Engineer: How does a small helical binder grip a site where greasy side chains sit among charged and polar ones? It has to cover the former without stranding the latter. Our target is a DUF3168 domain-containing protein from Gammaproteobacteria.

The target sequence is: MSYEAQLHALLAPLLQGRLYPDVPPEPVIYPCAVYQQMGGQSVWFNEGSTPEQKHARVQLTVWADSRAQANTLIREIEDQVCAGLPTAESFGAAIAVHEPLLHKYGARLDFGLWYVDP

The starting minibinder is: DSLRRLIRDAGNYIGNPEEGFRIYDRARRRLIARARGGDDDDDDDDDDDDASAASDDPSVQSLWFRLYVIQNRLQDSYRRALAR

The predicted pose of the binder on its target:
């Protein structure tokens, strides 16, 4: 299962399905989250028949109508990812972002996710 | 649209993040100006109350999310360059 499918399965209940790669659809409905793969690697096993294991470094940002909501959601997101994916890594503390142009509050966290891609 | 092209241009510089951030900054200023309804290069407009109206425009929000993707990739590229 890809890391995208894993994230959506874990996080859709928290976000009412509003989890998107890169950009949300128009119009944007809040709260929502966007994620980007920033890097990753493939591990190929020379014994041959094992599926290729891959690692993705994924940056996730939740956007919400208030700082409190954004902070609550990013903590719940971290908890769900780390509990639901035992090999997942959380990189550092969540970073607060604010965008005056949107008049919304963001919270961002990076994850290391291991997966097997079909 | 020159703003869409400028945003795309910033994304072409992920491997050269110092130049990418310069282009990003120009694109961000242009997007803010478009959101406020004024688009003058010499604009020293100090109107205090136009920010909330800007947040309602779906096309401005869409362009902003594209710019956010580029910002994050540039930040990551710059961080990796410093770690060398």
């Amino acid at each position: 299962m890809s890391y995208e499918a894993q994230l959506h399965a874990l996080l859709a209940p928290l976000l009412q399905g509003r989890l998107y790669p890169d950009v949300p659809p128009e119009p944007v409905i809040y709260p929502c989250a966007v994620y980007q793969q920033m890097g990753g690697q493939s591990v190929w096993f020379n014994e041959g028949s094992t599926p290729e294991q891959k690692h993705a470094r994924v940056q996730l940002t939740v956007w919400a109508d208030s700082r409190a909501q954004a902070n609550t959601l990013i903590r719940e997101i971290e908890d769900q990812v780390c509990a639901g994916l035992p090999t997942a890594e959380s990189f550092g503390a969540a970073i607060a972002v604010h965008e005056p142009l949107l008049h919304k509050y963001g919270a961002r966290l990076d994850f290391g996710l291991w997966y097997v891609d079909p | 649209d020159s703003l869409r092209r400028l945003i795309r241009d910033a994304g072409n510089y992920i491997g050269n993040p110092e130049e990418g951030f310069r282009i990003y900054d120009r694109a961000r200023r242009r997007l803010i100006a478009r959101a406020r309804g004024g688009d003058d290069d010499d604009d020293d407009d100090d109107d205090d109350d136009d920010a909330s109206a800007a947040s309602d425009d779906p096309s401005v929000q869409s362009l902003w999310f594209r710019l956010y993707v580029i910002q994050n990739r540039l930040q990551d590229s710059y961080r990796r360059a410093l770690a060398r």

Analyst: The structures and outcomes here all come from computation, with no experimental measurement behind them. The binder lays its third helix across the target's strands and neighbouring loops. At one end, binder Trp64 and Phe65 meet a hydrophobic patch that includes target Trp63 and Leu102. Further along, binder Asn72 hydrogen-bonds to target Gln36, Gln59 and Arg108.

Engineer: The first candidate changes binder Asn72 to Glu and Asp76 to Trp, both in the third helix. What happens?

Analyst: The pair is predicted to be neutral. Glu72 forms a salt bridge with target Arg108 and still bonds to Gln59, but gives up the hydrogen bond to Gln36, which binder Arg73 picks up. Trp76 lies against target Arg57 as well as Met38. Gains and losses may cancel, and the starting design stays.

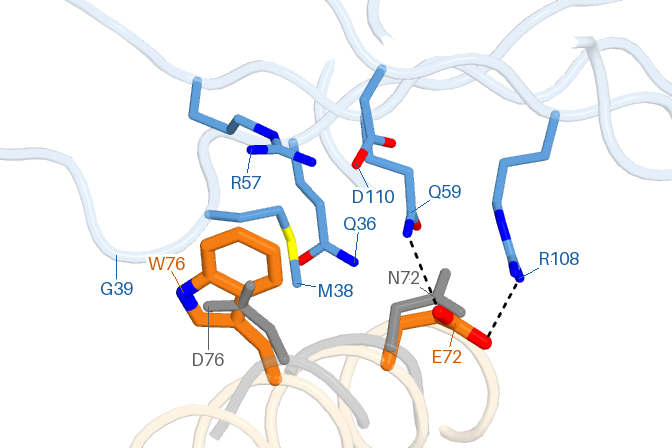
Asn72 to Glu and Asp76 to Trp near target Gln36, Met38, Arg57, Gln59 and Arg108, with old side chains in gray, new ones in orange and target residues in blue. Here and below, any dashes link polar atoms that lie close in one sampled model; the description keeps to bonds found in a majority of the models.

Engineer: What about Val69 to Ala with Arg73 to Tyr, a turn apart on that helix?

Analyst: Together they are expected to help greatly, and this becomes the best design so far. Ala69 keeps valine's contact with target Asp22 and its backbone hydrogen bond to Gln36. Tyr73 replaces arginine's salt bridge to Asp22 with a hydrogen bond, and its ring rests on target Gln36 and Met38. A smaller residue beside a broad ring may seat the helix better, though this candidate cannot divide the credit.

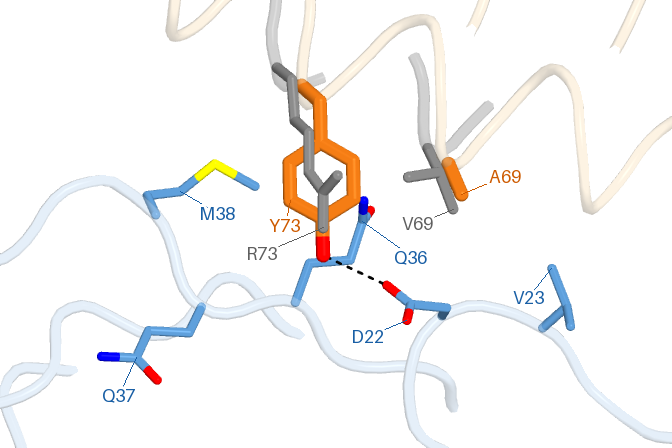
Val69 to Ala and Arg73 to Tyr beside target Asp22, Gln36 and Met38.

Engineer: With those carried forward, how do Trp64 to Asn and Tyr68 to Ser fare?

Analyst: That combination is predicted to be deleterious. Both rings lay against target Trp63, with Trp64 also hydrogen-bonding to target Glu99 and Tyr68 to target Thr61. Asn64 retains only packing against Glu99 and Leu101, while Ser68 hardly reaches the target. Short polar side chains probably leave this patch poorly covered, but either mutation could carry most of the cost.

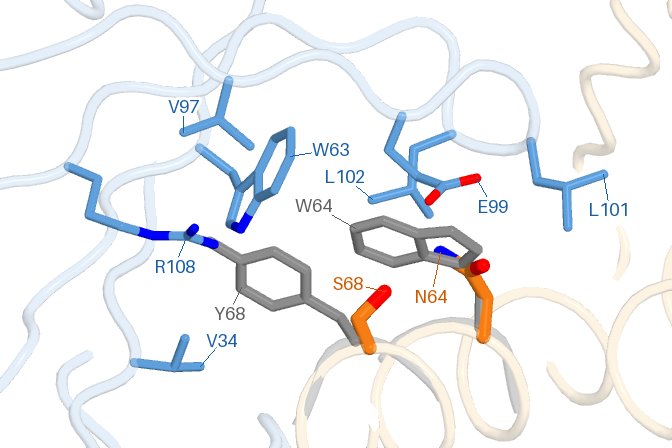
Trp64 to Asn and Tyr68 to Ser near target Trp63, Glu99, Leu101 and Leu102.

Engineer: Suppose Ala54, in the loop before the third helix, goes to Leu, and Ala69 goes back to Val.

Analyst: This is expected to hurt badly. Leu54, like alanine, only grazes the target around Pro100 and Leu101. Val69 keeps alanine's contacts and also presses against target Gln36, where Tyr73 now rests. I suspect crowding there, although two residues change at once.

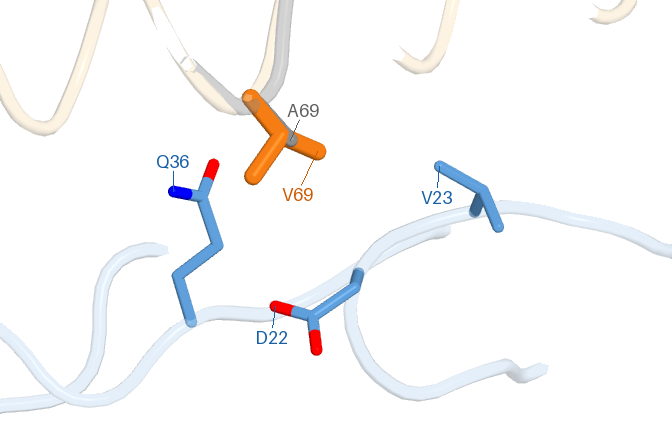
Ala69 to Val beside target Asp22, Val23 and Gln36.

Engineer: And Ala54 to Ile alone?

Analyst: The prediction is neutral, so Ala54 stays. Isoleucine makes fuller contact with target Leu101 and His103, while binder Val60 loses touch with Leu101. Tolerance of a larger residue here points toward Val69 as the trouble in the previous candidate, though isoleucine is an imperfect stand-in for leucine.

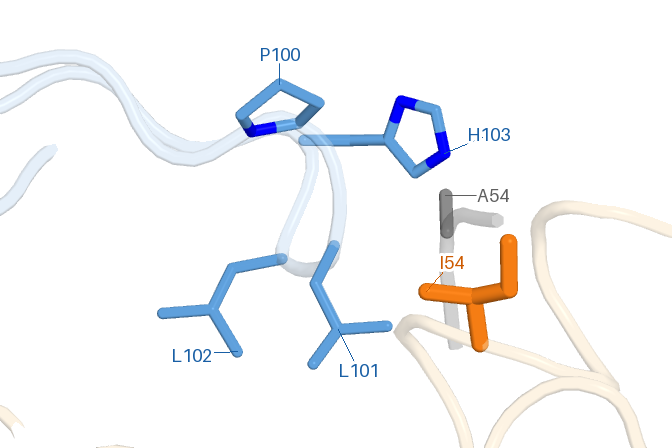
Ala54 to Ile near target Pro100, Leu101 and His103.

Engineer: What does Ala69 to Tyr do?

Analyst: It is predicted to be strongly deleterious. Like valine, tyrosine adds packing against target Gln36. Binder Tyr73 loses its hydrogen bond to target Asp22 and bonds to the backbone of Gln37 instead. I infer that bulk at position 69 interferes with the fit around Tyr73, so extra contact need not mean a better interface.

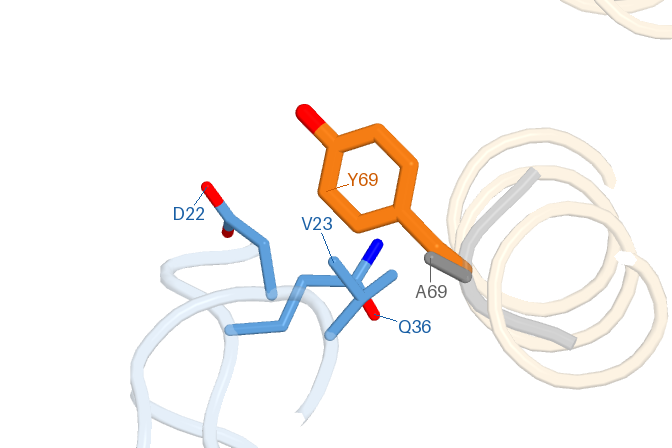
Ala69 to Tyr beside target Asp22, Val23 and Gln36.

Engineer: Further along the helix, how about Asp76 to Glu?

Analyst: It is expected to make no real difference, and is not kept. Aspartate touches target Met38 and hydrogen-bonds to the backbone of Gly39. The longer glutamate still touches Met38 but swaps that bond for a salt bridge with target Arg57, apparently an even exchange.

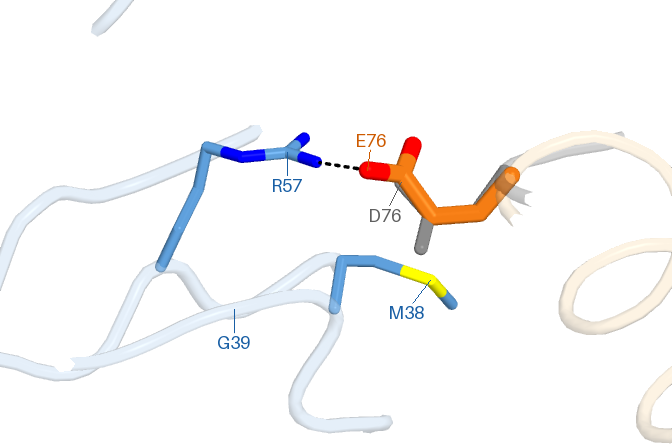
Asp76 to Glu near target Met38, Gly39 and Arg57.

Engineer: And Asp76 to Gly?

Analyst: That mutation is expected to hurt. Without a side chain, the position loses its hold on target Met38 and Gly39, and glycine also tends to destabilize helices. Aspartate, glutamate and the earlier tryptophan all reach Met38, which suggests that having a side chain there matters more than its charge.

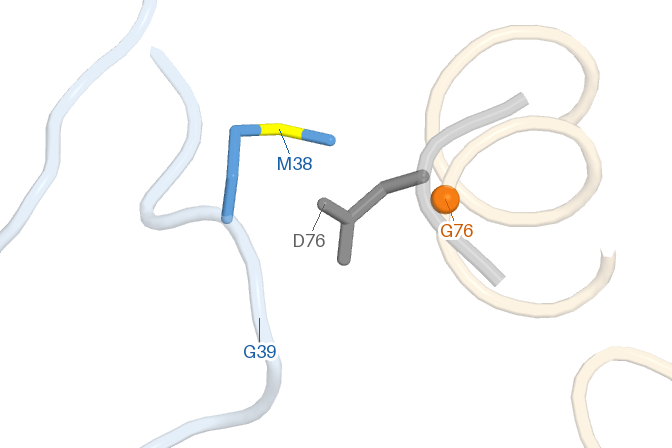
Asp76 to Gly beside target Met38 and Gly39.

Engineer: What about Ser2 to Arg, in the binder's first helix?

Analyst: A neutral result is predicted. Neither residue makes lasting contact with the target, so the added charge has no evident partner there. Binder Ala35 settles against target Leu101, to no net benefit, and Ser2 remains.

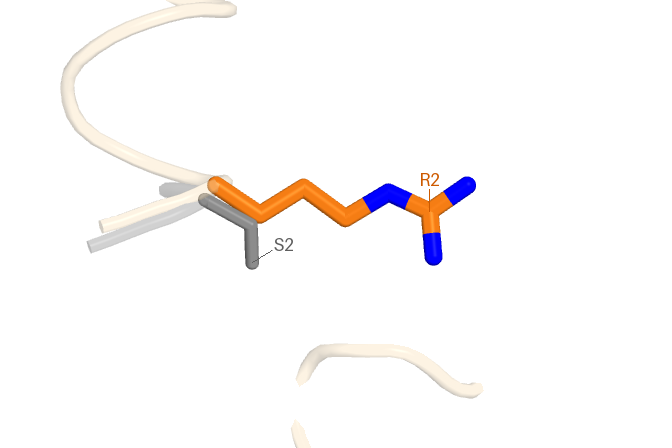
Ser2 to Arg, with no target residue near enough to be drawn.

Engineer: In the second helix, how does Ala35 to Val do?

Analyst: It is expected neither to help nor to hurt. Alanine just brushes target Leu101, whereas valine sits firmly against it, but binder Val60 loses its own contact with that leucine. One hydrophobic partner seems simply to replace another, and the best design so far is unchanged.

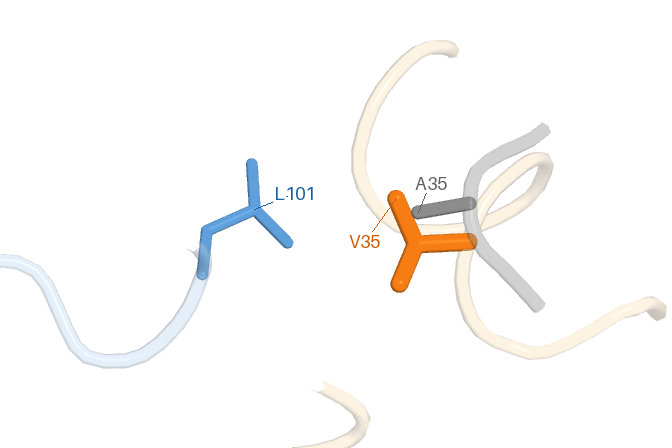
Ala35 to Val beside target Leu101.

Engineer: Back in the loop, what comes of Ser55 to Phe?

Analyst: Phenylalanine is predicted to be beneficial, giving a new best design so far. Serine offers only a hydrogen bond between its backbone and that of target Leu101. Phe55 keeps that bond and spreads its ring over target Glu99, Leu101 and Leu102. Binder Leu31, Val60 and Trp64 come off Leu101, while Ile32 moves onto it and Tyr68 reaches target Val97. The gain plausibly comes from covering both leucines with one broad side chain.

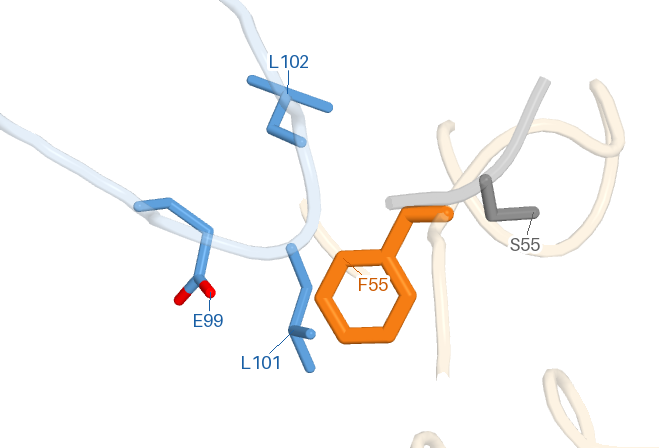
Ser55 to Phe near target Glu99, Leu101 and Leu102.

Engineer: With Phe55 in place, what about Ser62 to His, early in the third helix?

Analyst: This candidate is predicted to be neutral. Histidine lies against target Glu26 as serine does, and adds a hydrogen bond to the backbone of Pro24. Binder Phe65 loses contact with target Val23, which may offset it. Ser62 is retained.

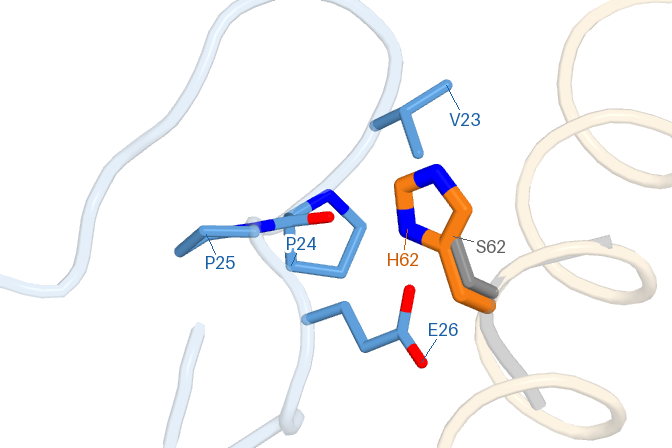
Ser62 to His near target Val23, Pro24 and Glu26.

Engineer: How does Leu74 to Ile, later in that helix, turn out?

Analyst: It is expected to hurt. Neither residue has a steady contact with the target, so the contacts do not explain this. Isoleucine branches close to the backbone and suits helices less well than leucine, so the cost may lie within the binder's own fold.

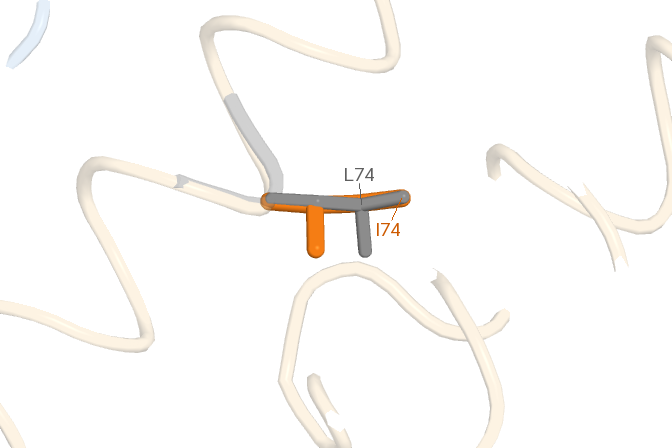
Leu74 to Ile, with no target residue in drawing range.

Engineer: What if Phe55 to Ala is combined with Ser62 to His?

Analyst: The predicted effect is deleterious. Ala55 holds neither the ring's packing nor the backbone bond to target Leu101. His62 again bonds to target Pro24, while binder Pro58 and Ser59 let go of target Pro27 and Glu26. Since histidine alone is neutral, the missing ring is the likelier cause.

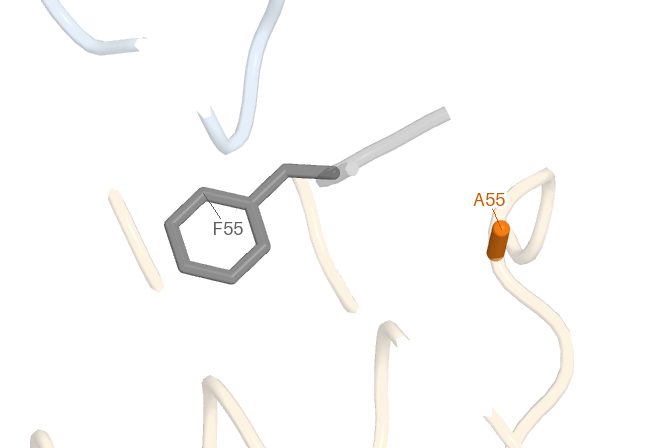
Phe55 to Ala, with the old binder laid onto the new pose and no target residue close enough to show.

Engineer: And Asp25 to Glu, in the second helix?

Analyst: That comes out neutral in the prediction, and Asp25 stays. The charge is the same and neither side chain engages the target, so the extra length has little to act on.

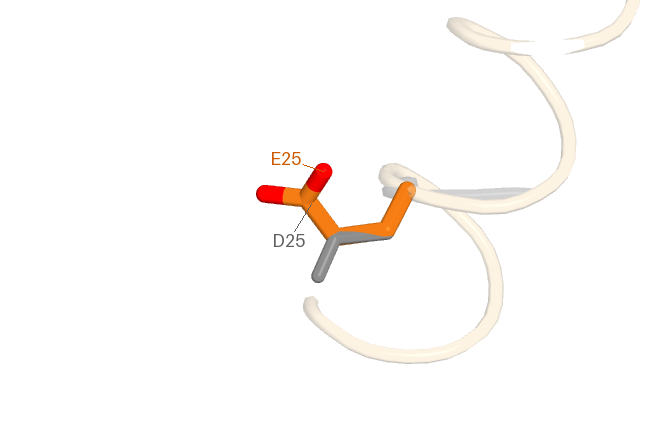
Asp25 to Glu, with no target residue nearby to draw.

Engineer: What happens with Phe55 to Ile?

Analyst: Isoleucine is expected to hurt. It still touches target Leu101, but loses Glu99, Leu102 and the backbone hydrogen bond, and binder Tyr68 slips off target Val97. Being hydrophobic seems insufficient here without the reach of a flat ring.

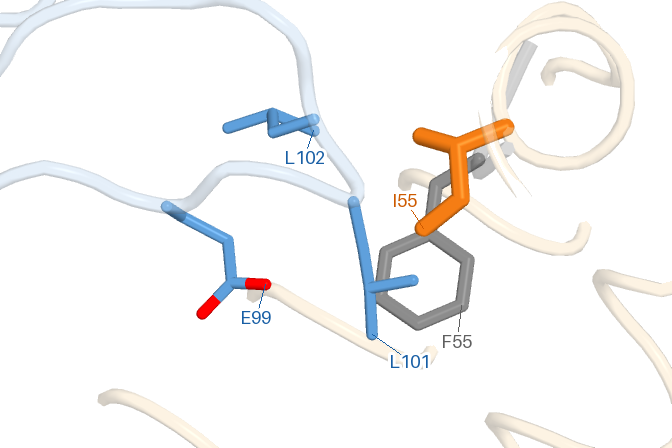
Phe55 to Ile beside target Glu99, Leu101 and Leu102.

Engineer: And Phe55 to Ala by itself?

Analyst: This is predicted to be deleterious, so Phe55 stays. Alanine touches target His103 in place of Glu99, Leu101 and Leu102, and the backbone bond is gone. Binder Leu31, Ala35 and Val60 close in on Leu101 without making up the loss. Removing the ring is thus costly even without His62.

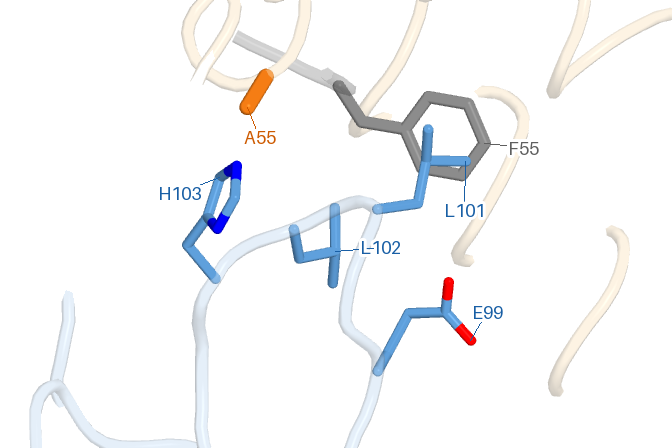
Phe55 to Ala near target Glu99, Leu101, Leu102 and His103.

Engineer: Which design is best overall?

Analyst: The one carrying Ser55 to Phe, Val69 to Ala and Arg73 to Tyr. It is predicted to be far better than the start, with a confidently modelled interface.

Its sequence is: DSLRRLIRDAGNYIGNPEEGFRIYDRARRRLIARARGGDDDDDDDDDDDDASAAFDDPSVQSLWFRLYAIQNYLQDSYRRALAR

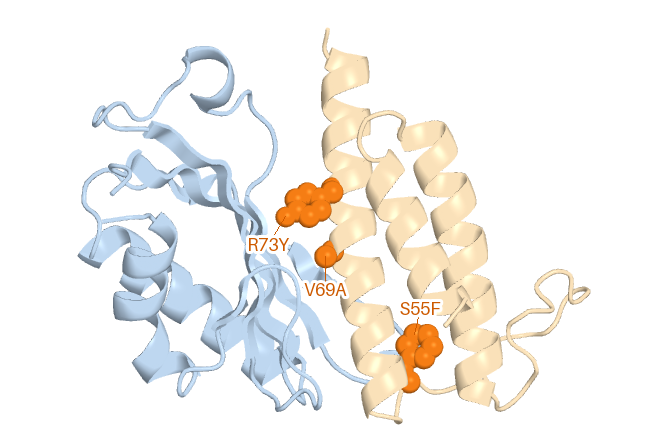
The final complex, with the target in pale blue, the binder in pale orange and the side chains at mutated positions 55, 69 and 73 as orange spheres.

Engineer: So what does this target want from a binder?

Analyst: The predictions favor aromatic cover for its hydrophobic patch. Binder Phe55 spans target Leu101 and Leu102, and does better than serine, alanine or isoleucine. Binder Trp64 and Tyr68 lie on target Trp63 while hydrogen-bonding to Glu99 and Thr61, and are supported as a pair. Binder Phe65 on the same patch and Arg28, salt-bridged to target Glu99, also form part of the interface, though neither is varied.

Around target Asp22, Gln36 and Met38, the predictions favor a small alanine at binder position 69 paired with a tyrosine at 73 that both packs and hydrogen-bonds. Binder Asn72 supplies polar partners for target Gln36 and Arg108, and position 76 appears to need a side chain that reaches Met38, with aspartate and glutamate about equal. They weigh against bulk at 69, shrinking the rings at 64 and 68 together, glycine at 76 and isoleucine in place of Leu74.